Biochemist: The target is a gamma carbonic anhydrase family protein from Arthrobacter sp. ISL-30, with this sequence: MSNHSPGPWVAPNATVVGPGSSIWYGAVARADLAPIRVGNGSNIQDNCVLHSDPNFPLTIGNNTTLGHGAICHGSTIGHGVLVGMGAVVLNGSTIGDGSLIAAGTVVLEGTAIPPLSLVAGVPGKVIRSVSDAEAKALLDNARTYTALARRHQINEFAHLERPDSQPVTGSSPYQTSSSE

The starting design is a 67-residue minibinder: GLAELRAAAARLLEKYGGSRDPHTQMNVAYLREAYDNNEDPEDMFEFSIIFAASMFGDEETLREALS

Predicted starting complex, target first:
């Protein structure tokens, strides 16, 4: 007798995430058209969208921070990069190591950003270089987010058993009481 | 100049310093350290403001610091 109600469909996903990395509340990593790879110690903050197109895989390096709502699509993002809140990085672009993409920037398709670049605007332009000391600050920030993610992992679910490995909120809807 | 940068940093600290969001507070702490112990070169202090504003999404402060 066949199963009357099959279990949920879960989209197959070629997303690989390295040790120490975290994907936060509401973020989506959709690798249905080409692979997505996230290196080590990176943080993909709330509501970020990671997606790829055929022939445009998405690669995100180590110790890289994507601020809330950032969209990275089919691009190659280096190590120790900060992609600011709401910034958009489009197909075929490359973001060199140690760069800062300011909040709200749109990096157009095929744009090559050298290492150690401060980028802003729509379309995104290199405003100036990022010094080695400044780049170190970006690396240090990623490390503090790694520690923050571990605090949530330990505190939020210490006495709640997770049924599945879901990148789900640290807060539960059970904490929102209905009026009775 | 330095006075303008200090004013921008102070404004960010006032606006975001009361947040209960741990993400926001981490960036506030970074900026507060730079502000309180201002031995950094002006360029590094400016970067701290750009960095924090980008993490807060504070478009107004970001635009001023980048100009």
């Amino acid at each position: 007798m066949s199963n009357h109600s099959p279990g949920p469909w879960v989209a197959p996903n070629a997303t690989v995430v390295g040790p120490g990395s975290s994907i936060w509340y509401g973020a989506v990593a959709r690798a249905d058209l080409a692979p997505i790879r996230v290196g080590n110690g990176s943080n993909i903050q709330d509501n970020c969208v990671l997606h790829s197109d055929p022939n445009f895989p998405l690669t995100i390096g180590n110790n890289t921070t994507l601020g809330h709502g950032a969209i990275c699509h089919g691009s190659t993002i280096g190590h120790g990069v900060l992609v600011g809140m709401g910034a958009v990085v489009l197909n075929g672009s490359t973001i060199g190591d140690g760069s800062l993409i300011a909040a709200g920037t749109v990096v157009l398709e095929g744009t090559a950003i050298p290492p150690l670049s401060l980028v802003a605007g729509v379309p995104g332009k290199v405003i100036r270089s990022v010094s080695d000391a400044e780049a170190k600050a970006l690396l240090d920030n990623a490390r503090t987010y790694t520690a923050l993610a571990r605090r949530h992992q330990i505190n939020e679910f210490a006495h709640l058993e997770r049924p599945d490995s879901q990148p789900v909120t640290g807060s539960s809807p059970y904490q929102t009481s209905s009026s009775e | 100049g330095l006075a303008e940068l200090r004013a921008a940093a102070a404004r960010l600290l006032e606006k975001y310093g009361g947040s209960r969001d741990p993400h926001t507070q981490m960036n506030v702490a970074y900026l507060r350290e730079a502000y309180d112990n201002n031995e950094d070169p002006e360029d590094m202090f400016e970067f701290s403001i750009i960095f924090a504003a980008s993490m807060f999404g504070d478009e107004e402060t970001l635009r001023e610091a980048l100009s």

Where do they meet?

Structural biologist: Every structure and effect I describe is a computed prediction, not a measurement. The binder's second helix lies against target W24, H68, Y145 and L148. Its third helix covers a hydrophobic patch around target L82, L100 and L138, and its fourth reaches target A102 and A103.

Biochemist: The first design changes the binder's F to I at position 47 and L to T at position 62. Does it gain or lose predicted affinity?

Structural biologist: It loses a great deal. In the starting design, binder F47 rests against target L100, V130, E134 and L138, and binder L62 against target A102 and A103. Both substitutions remove hydrophobic surface, which may be the cause, but the variant cannot be placed reliably. Neither is kept.

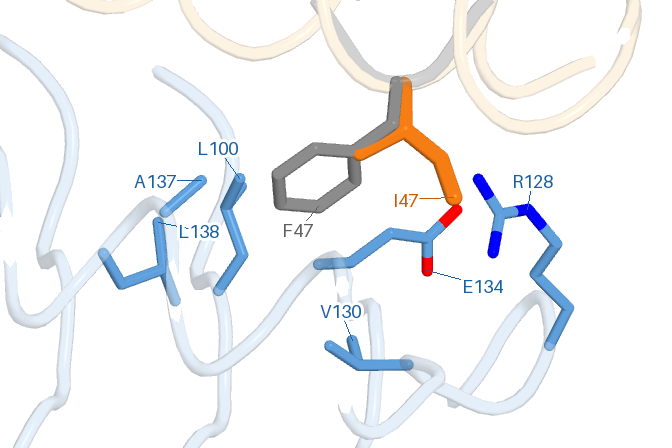
F to I at position 47, overlaid on the earlier pose, with the old side chain gray, the new one orange and target residues including L100, V130 and L138 blue. Each close-up shows one of several predicted models, with close polar atoms joined by dashes; the discussion ignores those that don't recur across predictions.

Biochemist: With F to W at position 51, is the design predicted to bind less well?

Structural biologist: No, about as well, so the starting design stays. Binder F51, on the third helix, touches target L82, L100, L138 and N141. Tryptophan keeps L82 and N141 but trades the others for target A137. The larger ring seems to rearrange the packing without improving it.

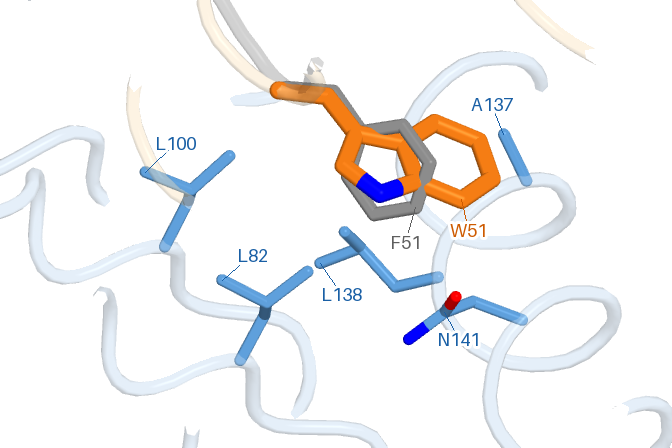
F to W at position 51, among target L82, L100, A137, L138 and N141.

Biochemist: Do N to W at position 27 and S to M at position 54 make the modelled binder less sticky?

Structural biologist: Yes, far less, and both are dropped. Binder N27 hydrogen-bonds to target Y145, while binder S54 sits close enough to bond with the backbone of target M85 and A103. The variant has no dependable pose. Bulky side chains could disrupt either spot, and I cannot separate their effects.

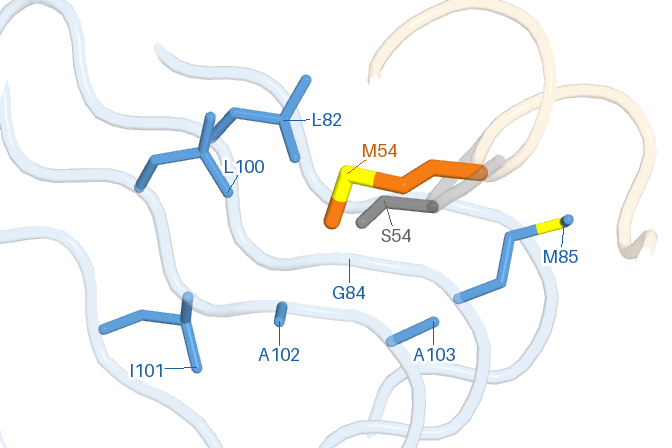
S to M at position 54, near target G84, M85, A102 and A103.

Biochemist: Is F to I at position 51 an improvement in predicted binding?

Structural biologist: Yes, a large one, making this the best design so far. Binder I51 keeps target L82 and L138, adds A137 and gives up L100 and N141. Since phenylalanine and tryptophan fare alike, I infer that a compact, branched side chain fits this patch better than an aromatic ring.

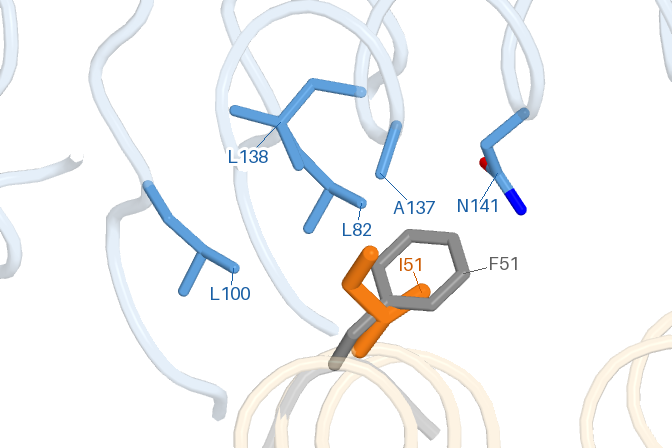
F to I at position 51, beside target L82, A137 and L138.

Biochemist: Building on that, take H to Q at position 23. Is the expected binding stronger or weaker?

Structural biologist: Neither, it is about equal, and histidine stays. Binder H23, on the second helix, lies against target W24, Q45, H68 and Y145. Glutamine keeps W24 and Y145, reaches target L148 and hydrogen-bonds to target D46. The new bond may roughly repay the lost ring packing.

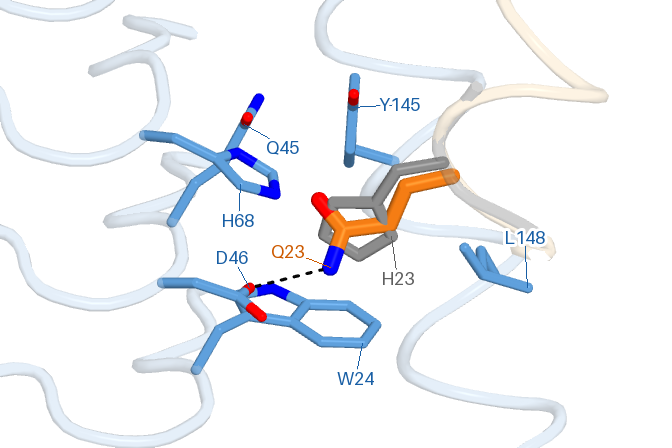
H to Q at position 23, among target W24, D46, H68 and Y145.

Biochemist: What about N to D at position 27, I to F at position 51 and E to L at position 59? Is predicted affinity gained or lost?

Structural biologist: It is lost, so none is retained. Binder D27 still hydrogen-bonds to target Y145, and binder L59, on the fourth helix, meets target A103 where glutamate had no lasting contact. Binder F51 exchanges target A137 for N141. That reverses the earlier helpful substitution, making it my main suspect, although the others may contribute.

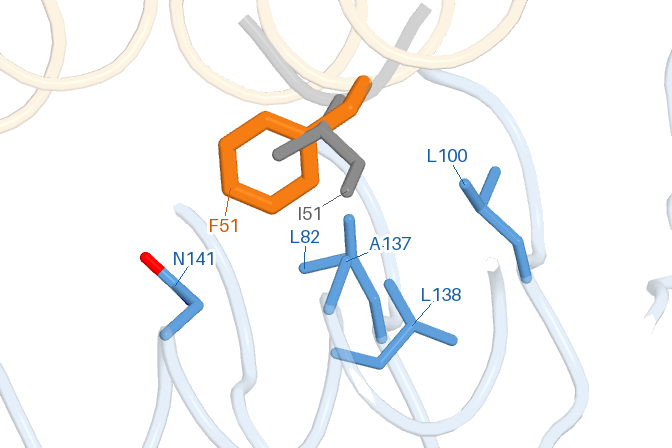
I to F at position 51, near target L82, A137, L138 and N141.

Biochemist: With M to Y at position 44 and S to N at position 54, should we expect it to bind less well than the best design so far?

Structural biologist: Yes, much less well in the prediction, and both are discarded. Binder M44 rests on target A133 and E134, and binder S54 makes a backbone hydrogen bond with target M85. No trustworthy arrangement emerges for the variant. Enlarging position 54 again accompanies a large loss, which suggests little room there, but again it does not change alone.

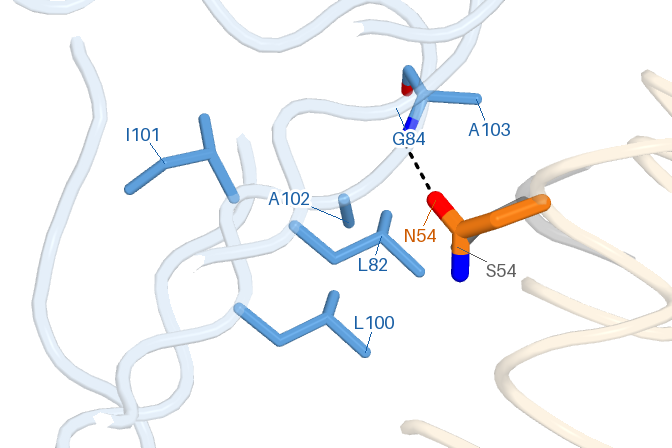
S to N at position 54, beside target G84, A102 and A103.

Biochemist: Do M to I at position 26 and F to I at position 47 reduce the predicted stickiness?

Structural biologist: Yes, sharply, so neither carries forward. Binder I26 touches target T144, Y145 and L148, just as methionine does. Binder I47, however, loses target L100, V130 and L138, retaining only E134. That points toward position 47, where isoleucine seems too short to span the patch that phenylalanine covers.

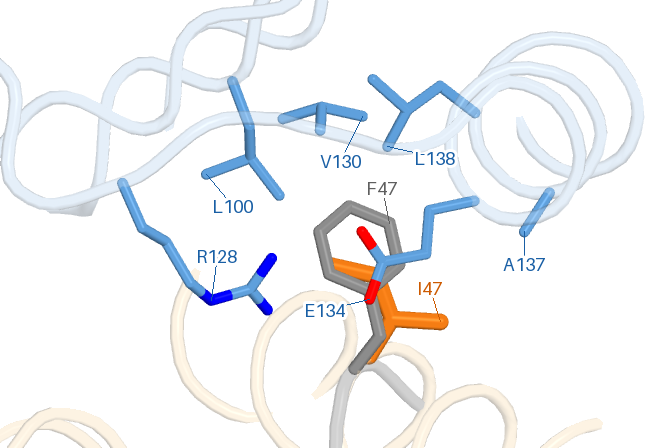
F to I at position 47, with target L100, V130, E134 and L138.

Biochemist: Is H to Q at position 23, together with A to R at position 52, a predicted improvement?

Structural biologist: Yes, and it becomes the best design so far. Binder Q23 again swaps contact with target Q45 and H68 for L148 and a hydrogen bond to D46. Binder A52 has no regular partner, whereas the long arginine hydrogen-bonds to target N141. Because glutamine alone is about neutral, arginine appears to supply the gain, at least alongside Q23.

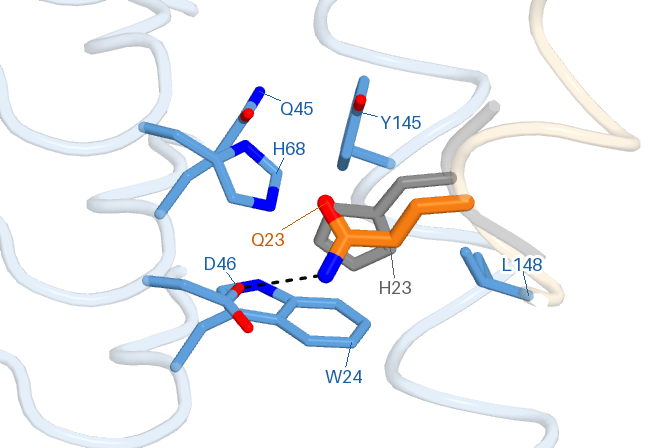
H to Q at position 23, with target W24, Q45, D46, H68 and L148.

Biochemist: Consider N to I at position 27, R to Y at position 52 and M to Y at position 55. Is computed binding stronger or weaker?

Structural biologist: Far weaker, and all are dropped. They replace the binder side chains that hydrogen-bond to target Y145 and N141, along with the flexible methionine lying on target T65 and L82. Lost polar bonds and crowding by rigid rings are both plausible, but the variant's placement is too uncertain to tell.

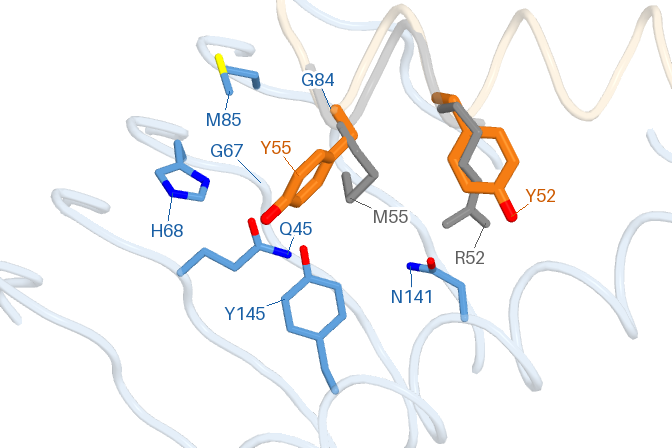
M to Y at position 55 and R to Y at position 52, overlaid on the earlier pose near target H68, M85, N141 and Y145.

Biochemist: With Q to E at position 23 and R to T at position 52, does the design gain or lose modelled affinity?

Structural biologist: It loses some, so binder Q23 and R52 stay. Glutamate hydrogen-bonds to target Y145, but puts a negative charge beside target D46, where glutamine can donate a hydrogen bond. Threonine loses arginine's bond to target N141. Repulsion and shorter reach could both matter.

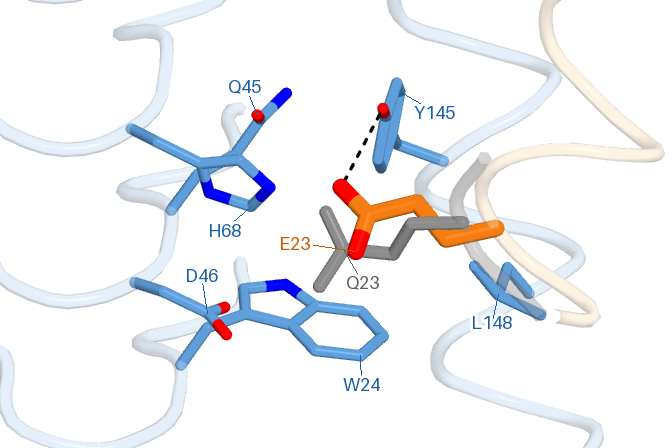
Q to E at position 23, near target D46, Y145 and L148.

Biochemist: Is a design with Q to D at position 23, R to K at position 52 and F to Y at position 56 expected to bind less well?

Structural biologist: Yes, far less well, and it is set aside. Beforehand, binder Q23 bonds to target D46, binder R52 bonds to target N141, and binder F56 only grazes target M85. Aspartate might repel D46 as glutamate seems to, but without a credible pose that remains a guess.

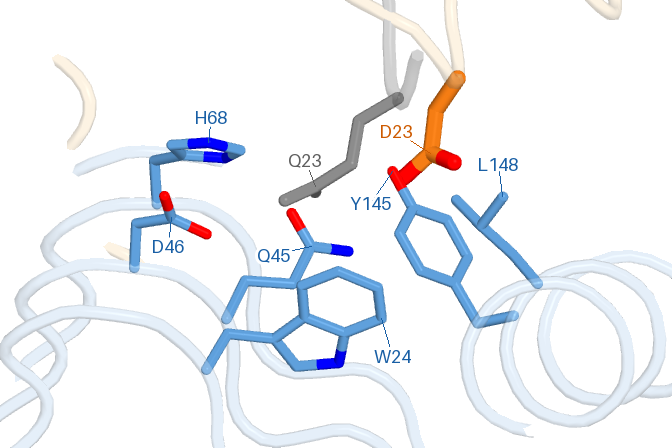
Q to D at position 23, overlaid on the earlier pose beside target W24, D46 and Y145.

Biochemist: Do A to E at position 3 and Y to K at position 30 make the binder less sticky in the prediction?

Structural biologist: No, stickier, and this is now the best design so far. Binder position 3, on the first helix, has no persistent target contact with either residue. Binder Y30 has none at this stage either, and lysine only brushes target T144. These contacts do not explain the gain.

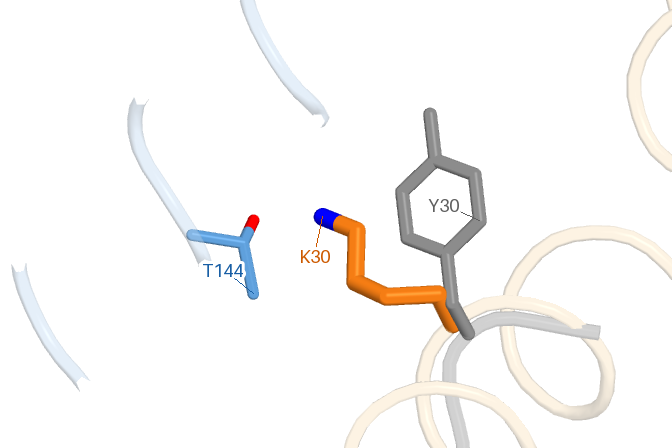
Y to K at position 30, near target T144.

Biochemist: Are M to A at position 26, N to Q at position 27 and N to P at position 38 an improvement in computed binding?

Structural biologist: Yes, and all carry forward. Binder M26 lies against target T144, Y145 and L148, while alanine just skims T144. Binder Q27 hydrogen-bonds to target N141, whereas asparagine bonds to Y145. Binder position 38 is in a loop, without steady target contact before or after. Proline might stiffen that loop, or the shifted bond might help, but no substitution can take sole credit.

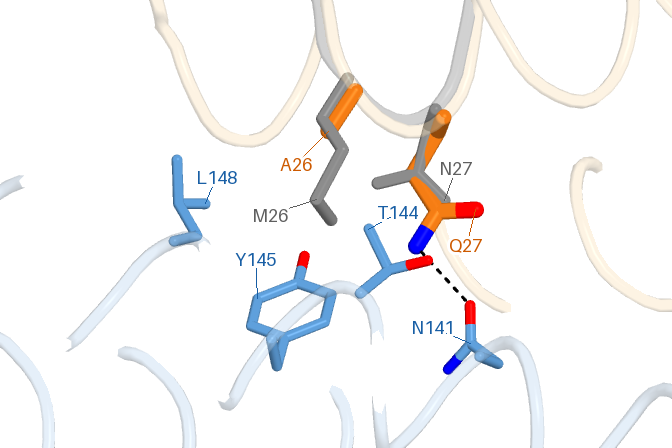
M to A at position 26 and N to Q at position 27, with target N141, T144, Y145 and L148.

Biochemist: Take Q to R at position 23, K to Y at position 30 and E to Q at position 46. Is predicted binding stronger or weaker?

Structural biologist: Weaker, so none is kept. Binder R23 forms a salt bridge with target D46 but lacks the hydrogen bond glutamine now makes to target Y145. In the best design so far, binder K30 has a salt bridge with target D140, which tyrosine replaces with packing and hydrogen bonds to the D140 backbone and target T144. Binder position 46 hardly reaches target R128 either way. Losing the lysine's charge pairing may outweigh the new contacts, though that is not isolated.

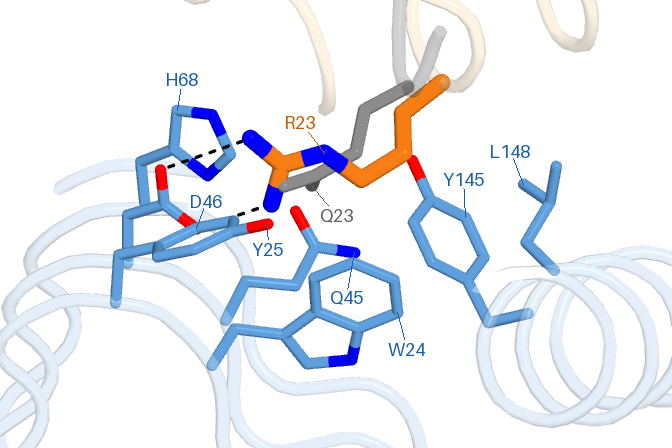
Q to R at position 23, among target W24, D46, Y145 and L148.

Biochemist: Does K to R at position 30 gain or lose predicted affinity?

Structural biologist: Neither, it is about level, and lysine stays. Both side chains form the salt bridge with target D140, suggesting that either positive group serves here.

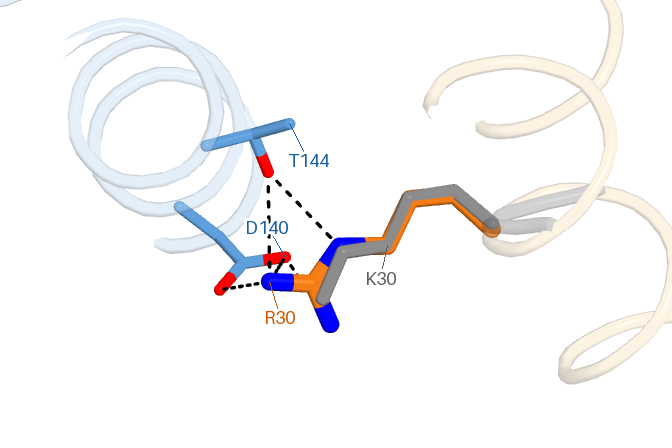
K to R at position 30, beside target D140 and T144.

Biochemist: Which design is best overall?

Structural biologist: The one carrying binder E3, Q23, A26, Q27, K30, P38, I51 and R52. It is predicted to bind far better than the start, with a confidently modelled interface. Its sequence is: GLEELRAAAARLLEKYGGSRDPQTQAQVAKLREAYDNPEDPEDMFEFSIIIRASMFGDEETLREALS

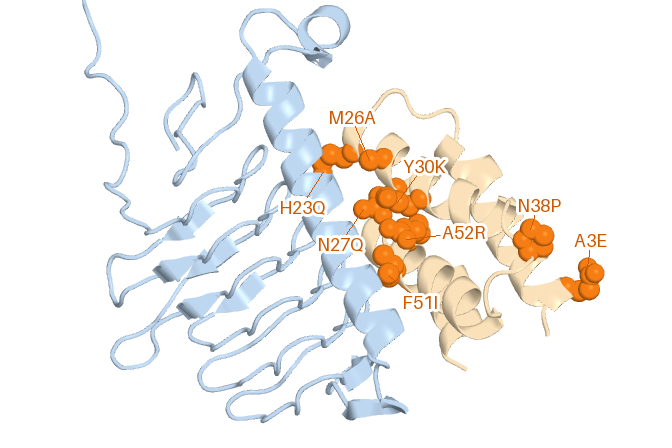
The whole final complex, with the target pale blue, the binder pale orange and side chains that differ from the start as orange spheres.

Biochemist: What does this target want from a binder?

Structural biologist: The predictions favor a closely fitted hydrophobic center on the third helix. The clearest preference is isoleucine over an aromatic ring at binder position 51, against target A137 and L138. Position 47 appears to need phenylalanine's reach toward target L100 and L138. Binder M44, M55 and L62 extend the packing, while the small S54 sits against the target backbone.

Around that center, they favor polar partners: a neutral residue such as glutamine at binder position 23 beside target D46, arginine at 52 and glutamine at 27 toward target N141, and lysine or arginine at 30 facing target D140.

They disfavor an acidic residue at binder position 23, shrinking F47 and enlarging S54. Those warnings, like the choices of Q27 and K30, rest on combined substitutions, so they are less certain than the preferences for I51 and R52.